The target is a bacterial DUF5615 domain-containing protein.

Target sequence: MKPRFLLDENINRAIQRQLRRQHPSLEVLAVGDPGAPPSGTSDPDILNWIEENSYLLVTENRSTIPAHLSDHFASGRHIPGLFWVRPGAGVGRIIEELHLIWLASATEEYRDRTLFIPLD

Starting antibody Fv, numbered sequentially along each chain: VH: EVQLVQSGAEVKKPGSSVKVSCKASGGSFRNSDISWVRQAPGQGLEWMGVIVLIWGTANYAQKFQGRVTITADESTSTAYMELSSLRSEDTAVYYCARSQNPISAFEYWGQGTLVTVSS VL: NFMLTQPHSVSESPGKTVTISCTRSSGSIDELLLQWYQQRPGSAPTTVIYEFKKRPSGVPDRFSGSIDSSSNSASLTISGLKTEDEADYYCQSFDMDSNVTVFGGGTKLTVL

All structures and binding outcomes described here were predicted by a model rather than measured.

## Round 1: light-chain Lys54

Changing light-chain Lys54 to Tyr, in CDR-L2, was predicted to strengthen binding greatly. The lysine had formed a hydrogen bond with target Ser70 and a salt bridge with Asp71. Tyrosine lay against target Ser70 and Ala74 and hydrogen-bonded to Asp71, while light-chain Lys53 took over the salt bridge. Light-chain Glu51 also settled against target Ser70, although heavy-chain Ile103 lost contact with target Pro66. The ring probably helped by covering more of this helix while its neighbour preserved the charge pairing. This variant became the template.

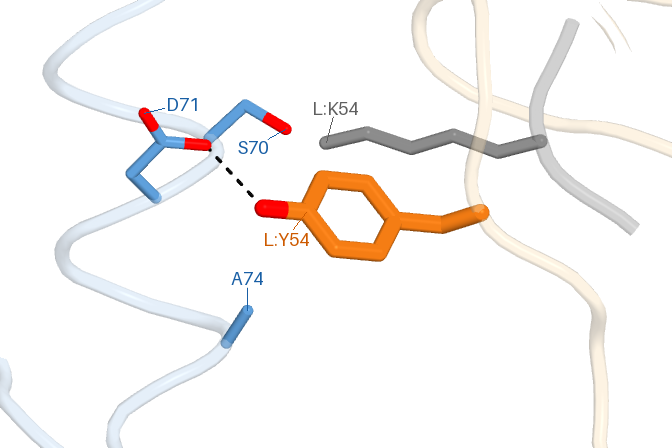
Light-chain Lys54 to Tyr, with the old side chain in gray, the new one in orange, and target Ser70, Asp71 and Ala74 in blue. Each close-up shows one of several predicted models, with close polar atoms joined by dashes; the text goes by what most predictions agree on, which may be fewer bonds.

## Round 2: heavy-chain Asn101

Heavy-chain Asn101 to Ile, in CDR-H3, made the modelled interaction much weaker. Asparagine had hydrogen-bonded to the backbone of target Asp112 and Thr114 and rested against Arg113 and Thr114. The variant could not be placed reliably on the target, plausibly because a hydrocarbon side chain cannot supply those hydrogen bonds. The template kept Asn101.

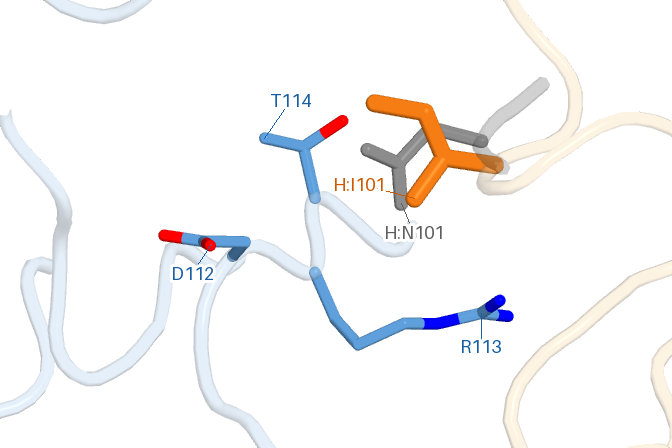
Heavy-chain Asn101 to Ile, overlaid on the template's pose beside target Asp112, Arg113 and Thr114.

## Round 3: light-chain Leu32

Light-chain Leu32 to Asp, in CDR-L1, was predicted to be very harmful and was dropped. Leucine had lain against target Arg62, with a hydrogen bond joining their backbones. Although aspartate can pair with arginine, no dependable binding arrangement emerged. Leucine's nonpolar bulk may have held the loop in position.

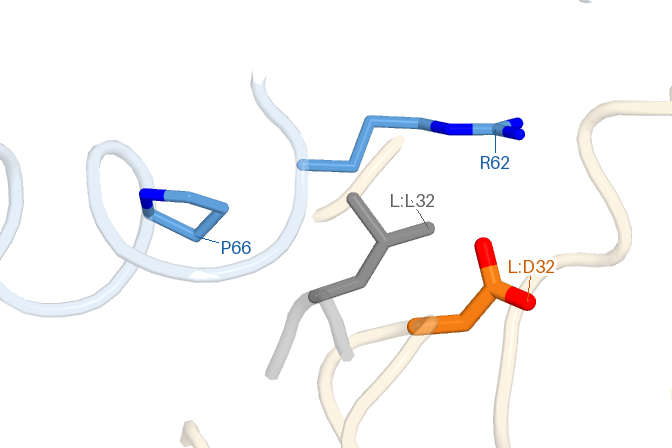
Light-chain Leu32 to Asp, with target Arg62 and Pro66.

## Round 4: heavy-chain Trp55

In CDR-H2, heavy-chain Trp55 to Arg was predicted to weaken binding sharply. Tryptophan had covered a hydrophobic patch formed by target Phe83, Ile101, Tyr110, Leu115 and Leu119, also hydrogen-bonding to Tyr110. Arginine retained only Leu119 and reached target Glu97 for a salt bridge. That charge pair apparently could not repay the lost nonpolar contact, and the tryptophan stayed.

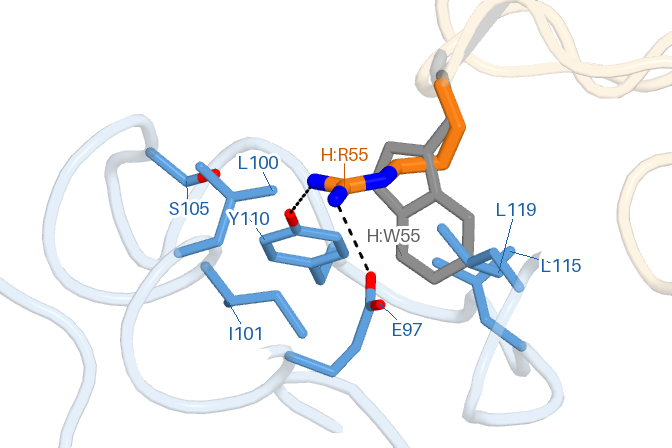
Heavy-chain Trp55 to Arg, among target residues including Glu97, Ile101, Tyr110, Leu115 and Leu119.

## Round 5: heavy-chain Asp33

With heavy-chain Asp33 to Gln, in CDR-H1, the modelled interaction got far weaker. Aspartate had formed a salt bridge with target Arg113. The longer, neutral glutamine left the complex poorly defined, which suggested that the charge or the short reach mattered. The template was unchanged.

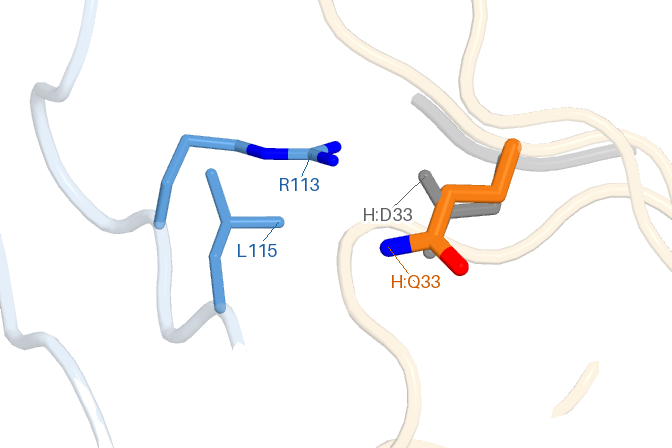
Heavy-chain Asp33 to Gln, overlaid on the template's pose near target Arg113 and Leu115.

## Round 6: heavy-chain Asp33

Heavy-chain Asp33 to Ser was predicted to be very harmful. Serine is small and polar but cannot form the salt bridge with target Arg113, and the antibody's placement was again uncertain. Since both a longer and a shorter neutral residue fared badly, lost charge was the likeliest cause. Asp33 was retained.

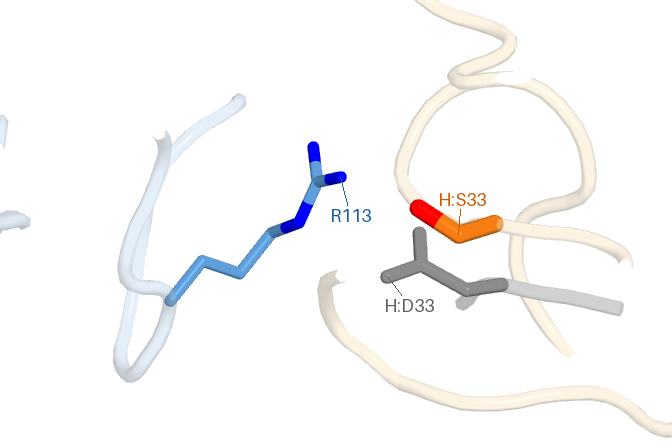
Heavy-chain Asp33 to Ser, with target Arg113.

## Round 7: light-chain Met96

Changing light-chain Met96 to Leu, in CDR-L3, was predicted to weaken binding greatly. Methionine had nestled among target Arg62, Arg86, Pro87 and Phe116, whereas the variant gave no trustworthy complex. Leucine is also hydrophobic, so the site may depend on methionine's longer, flexible, unbranched shape. The change was discarded.

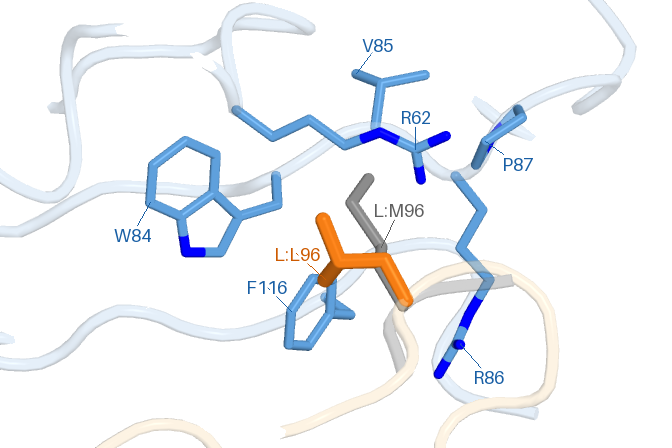
Light-chain Met96 to Leu, overlaid on the template's pose among target residues including Arg62, Arg86, Pro87 and Phe116.

## Round 8: heavy-chain Arg30

Heavy-chain Arg30 to Gln, in CDR-H1, left the modelled interaction much weaker and was not kept. In the template, arginine only grazed target Glu109, yet without it the antibody had no well-defined position. Longer-range charge attraction may have contributed, but so slight a contact did not explain the size of the loss.

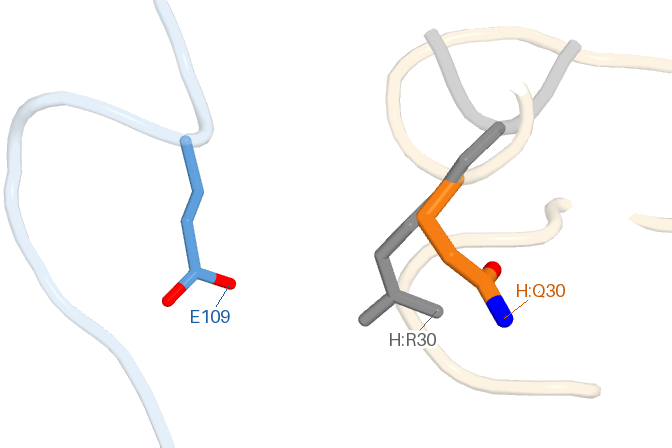
Heavy-chain Arg30 to Gln, with target Glu109.

## Round 9: light-chain Glu31

Light-chain Glu31 to Asp, in CDR-L1, was predicted to be harmless but brought no clear gain. The shorter acid exchanged a salt bridge with target Arg62 for contact with Ser63. Elsewhere, heavy-chain Ile103 regained target Pro66, and light-chain Leu33 met target Ser70. These gains may have offset the loss. The template kept Glu31.

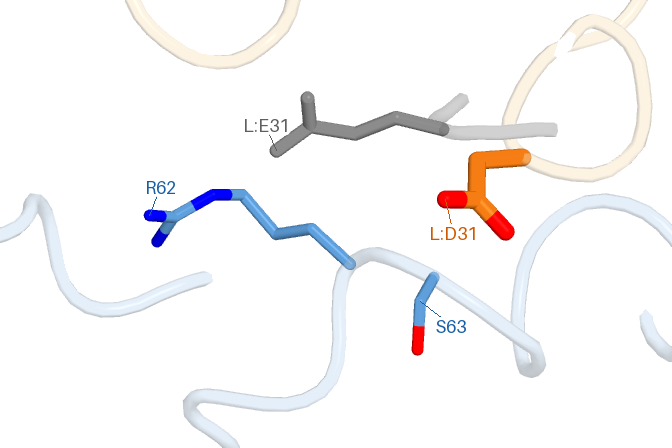
Light-chain Glu31 to Asp, with target Arg62 and Ser63.

## Round 10: heavy-chain Asn31

Heavy-chain Asn31 to Gln, in CDR-H1, left predicted binding about the same. Asparagine had only brushed target Glu109, Arg111 and Arg113, while glutamine made a backbone hydrogen bond with Arg113. This lightly engaged position seemed to accept either amide, and the change was not carried forward.

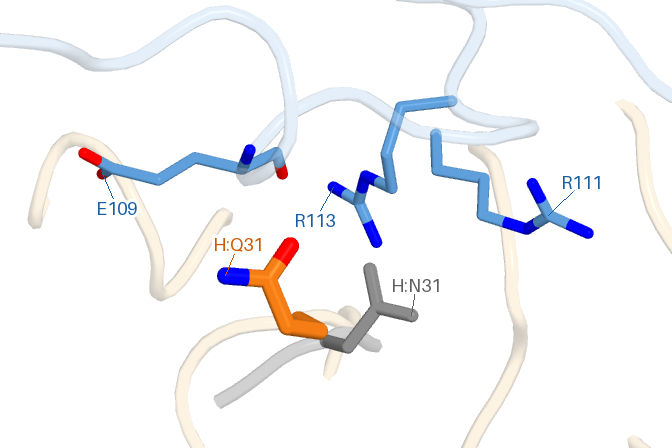
Heavy-chain Asn31 to Gln, with target Glu109, Arg111 and Arg113.

## Round 11: light-chain Met96

Light-chain Met96 to Asp was predicted to be very harmful. Methionine's contacts with target Arg62, Arg86, Pro87 and Phe116 gave way to an uncertain binding arrangement, despite the nearby positive charges. Together with the leucine result, this suggested that the site favored a long, flexible, nonpolar chain over a complementary charge. Met96 stayed.

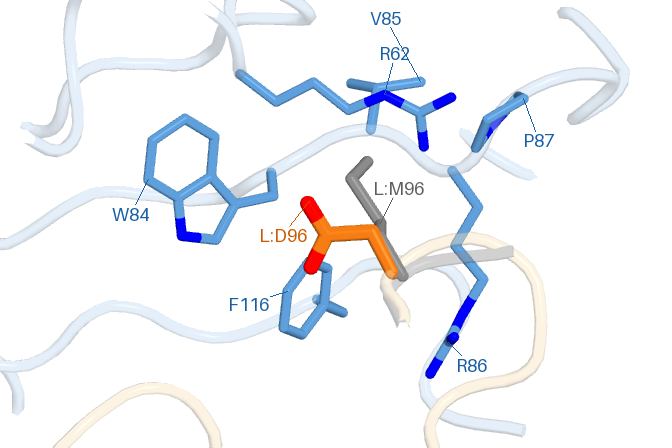
Light-chain Met96 to Asp, overlaid on the template's pose among target residues including Arg62, Trp84, Arg86 and Phe116.

## Round 12: heavy-chain Pro102

With heavy-chain Pro102 to Val, in CDR-H3, the modelled interaction got stronger. Both residues rested against target Phe116, and the new contacts appeared elsewhere. Heavy-chain Asn31 and Asn101 gained hydrogen bonds to target Arg113, and light-chain Glu31 met target Ser63. Removing proline's backbone constraint may have let the loop settle better while preserving a nonpolar partner for the phenylalanine. This variant became the template.

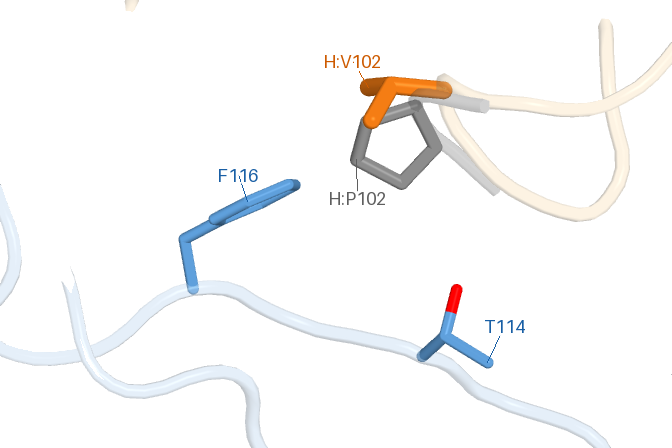
Heavy-chain Pro102 to Val, with target Thr114 and Phe116.

## Round 13: light-chain Phe52

Light-chain Phe52 to Asn, in CDR-L2, was predicted to be helpful. Neither residue touched the target consistently, and the only difference elsewhere was the loss of a backbone hydrogen bond between light-chain Met96 and target Arg62. The contacts therefore did not explain the gain. Asn52 joined the template.

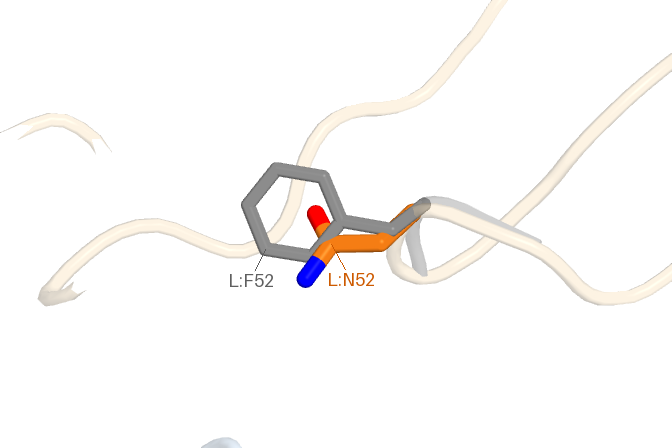
Light-chain Phe52 to Asn, with no target residue near enough to be drawn.

## Round 14: heavy-chain Trp55

Heavy-chain Trp55 to Leu was predicted to weaken binding. In this template, tryptophan spanned target Phe83, Ile101, Tyr110, Leu115, Ile117 and Leu119, but leucine reached only Leu115 and Leu119. Like arginine, it left much of the patch uncovered, which suggested that breadth mattered as well as hydrophobicity. Trp55 was retained.

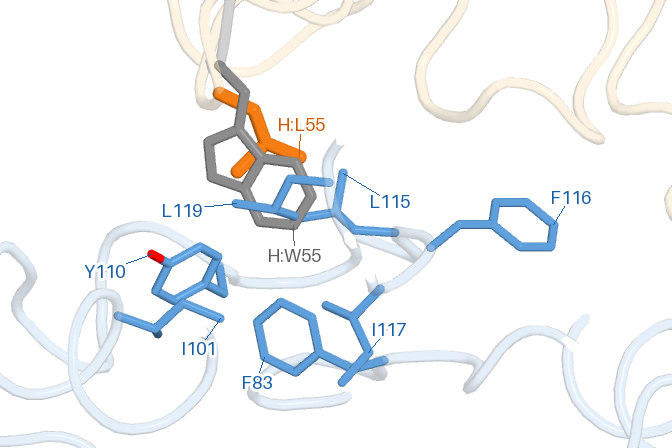
Heavy-chain Trp55 to Leu, among target residues including Phe83, Ile101, Tyr110, Leu115, Ile117 and Leu119.

## Round 15: light-chain Tyr54

Light-chain Tyr54 to Gly made the modelled interaction weaker. Tyrosine had hydrogen-bonded to target Asp71 and leaned against Ala74, whereas glycine made no lasting contact. The salt bridge between light-chain Lys53 and target Asp71 also disappeared, so the ring probably helped position its neighbour. The template kept Tyr54.

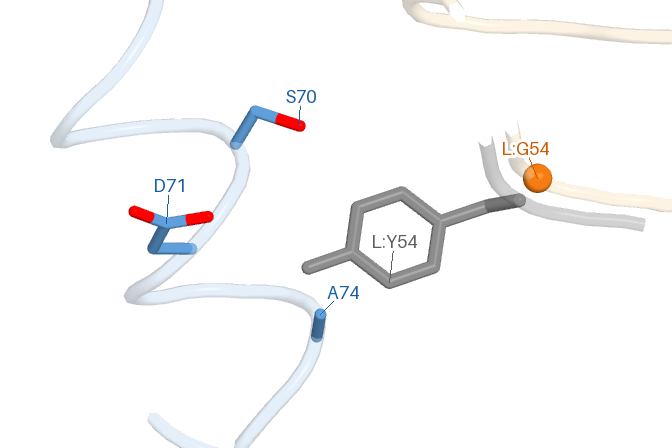
Light-chain Tyr54 to Gly, with target Ser70, Asp71 and Ala74.

## The best design and what the predictions favored

The best design combined light-chain Lys54 to Tyr, heavy-chain Pro102 to Val and light-chain Phe52 to Asn. It was predicted to bind far more strongly than the starting antibody, with a confidently modelled interface.

Final sequence: VH: EVQLVQSGAEVKKPGSSVKVSCKASGGSFRNSDISWVRQAPGQGLEWMGVIVLIWGTANYAQKFQGRVTITADESTSTAYMELSSLRSEDTAVYYCARSQNVISAFEYWGQGTLVTVSS VL: NFMLTQPHSVSESPGKTVTISCTRSSGSIDELLLQWYQQRPGSAPTTVIYENKYRPSGVPDRFSGSIDSSSNSASLTISGLKTEDEADYYCQSFDMDSNVTVFGGGTKLTVL

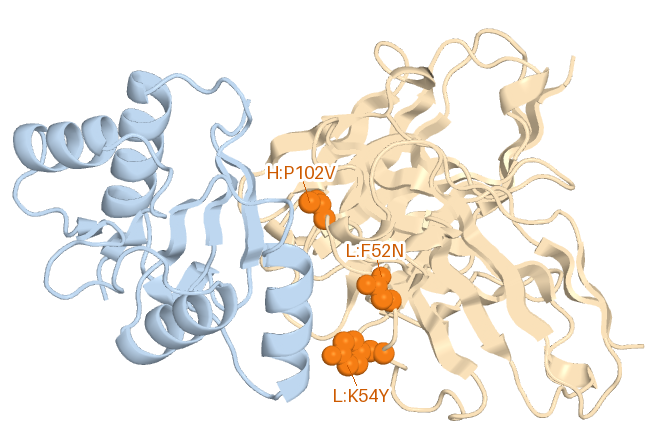
The final complex, with the target in pale blue, the antibody in pale orange and the changed side chains as orange spheres.

On the heavy chain, the predictions favored a broad aromatic residue, Trp55, over the hydrophobic patch around target Tyr110 and Leu115. They also favored a negative charge at position 33 facing target Arg113, an amide at 101 to bond with the target's backbone, and valine over proline at 102 beside target Phe116. Arg30 was worth keeping despite its slight contact.

On the light chain, they favored Tyr54 and Lys53 against the target helix bearing Asp71, flexible Met96 between target Arg62 and Phe116, and leucine over aspartate at 32. Asparagine was preferred to phenylalanine at 52, for no evident reason. Position 31 on each chain tolerated a conservative change.

The changes to avoid, by these predictions, were shrinking the contacting aromatic residues, neutralizing heavy-chain Asp33, removing the hydrogen bonds of heavy-chain Asn101, and trading a well-fitted nonpolar side chain for a charged one, even where the target offered an opposite charge nearby.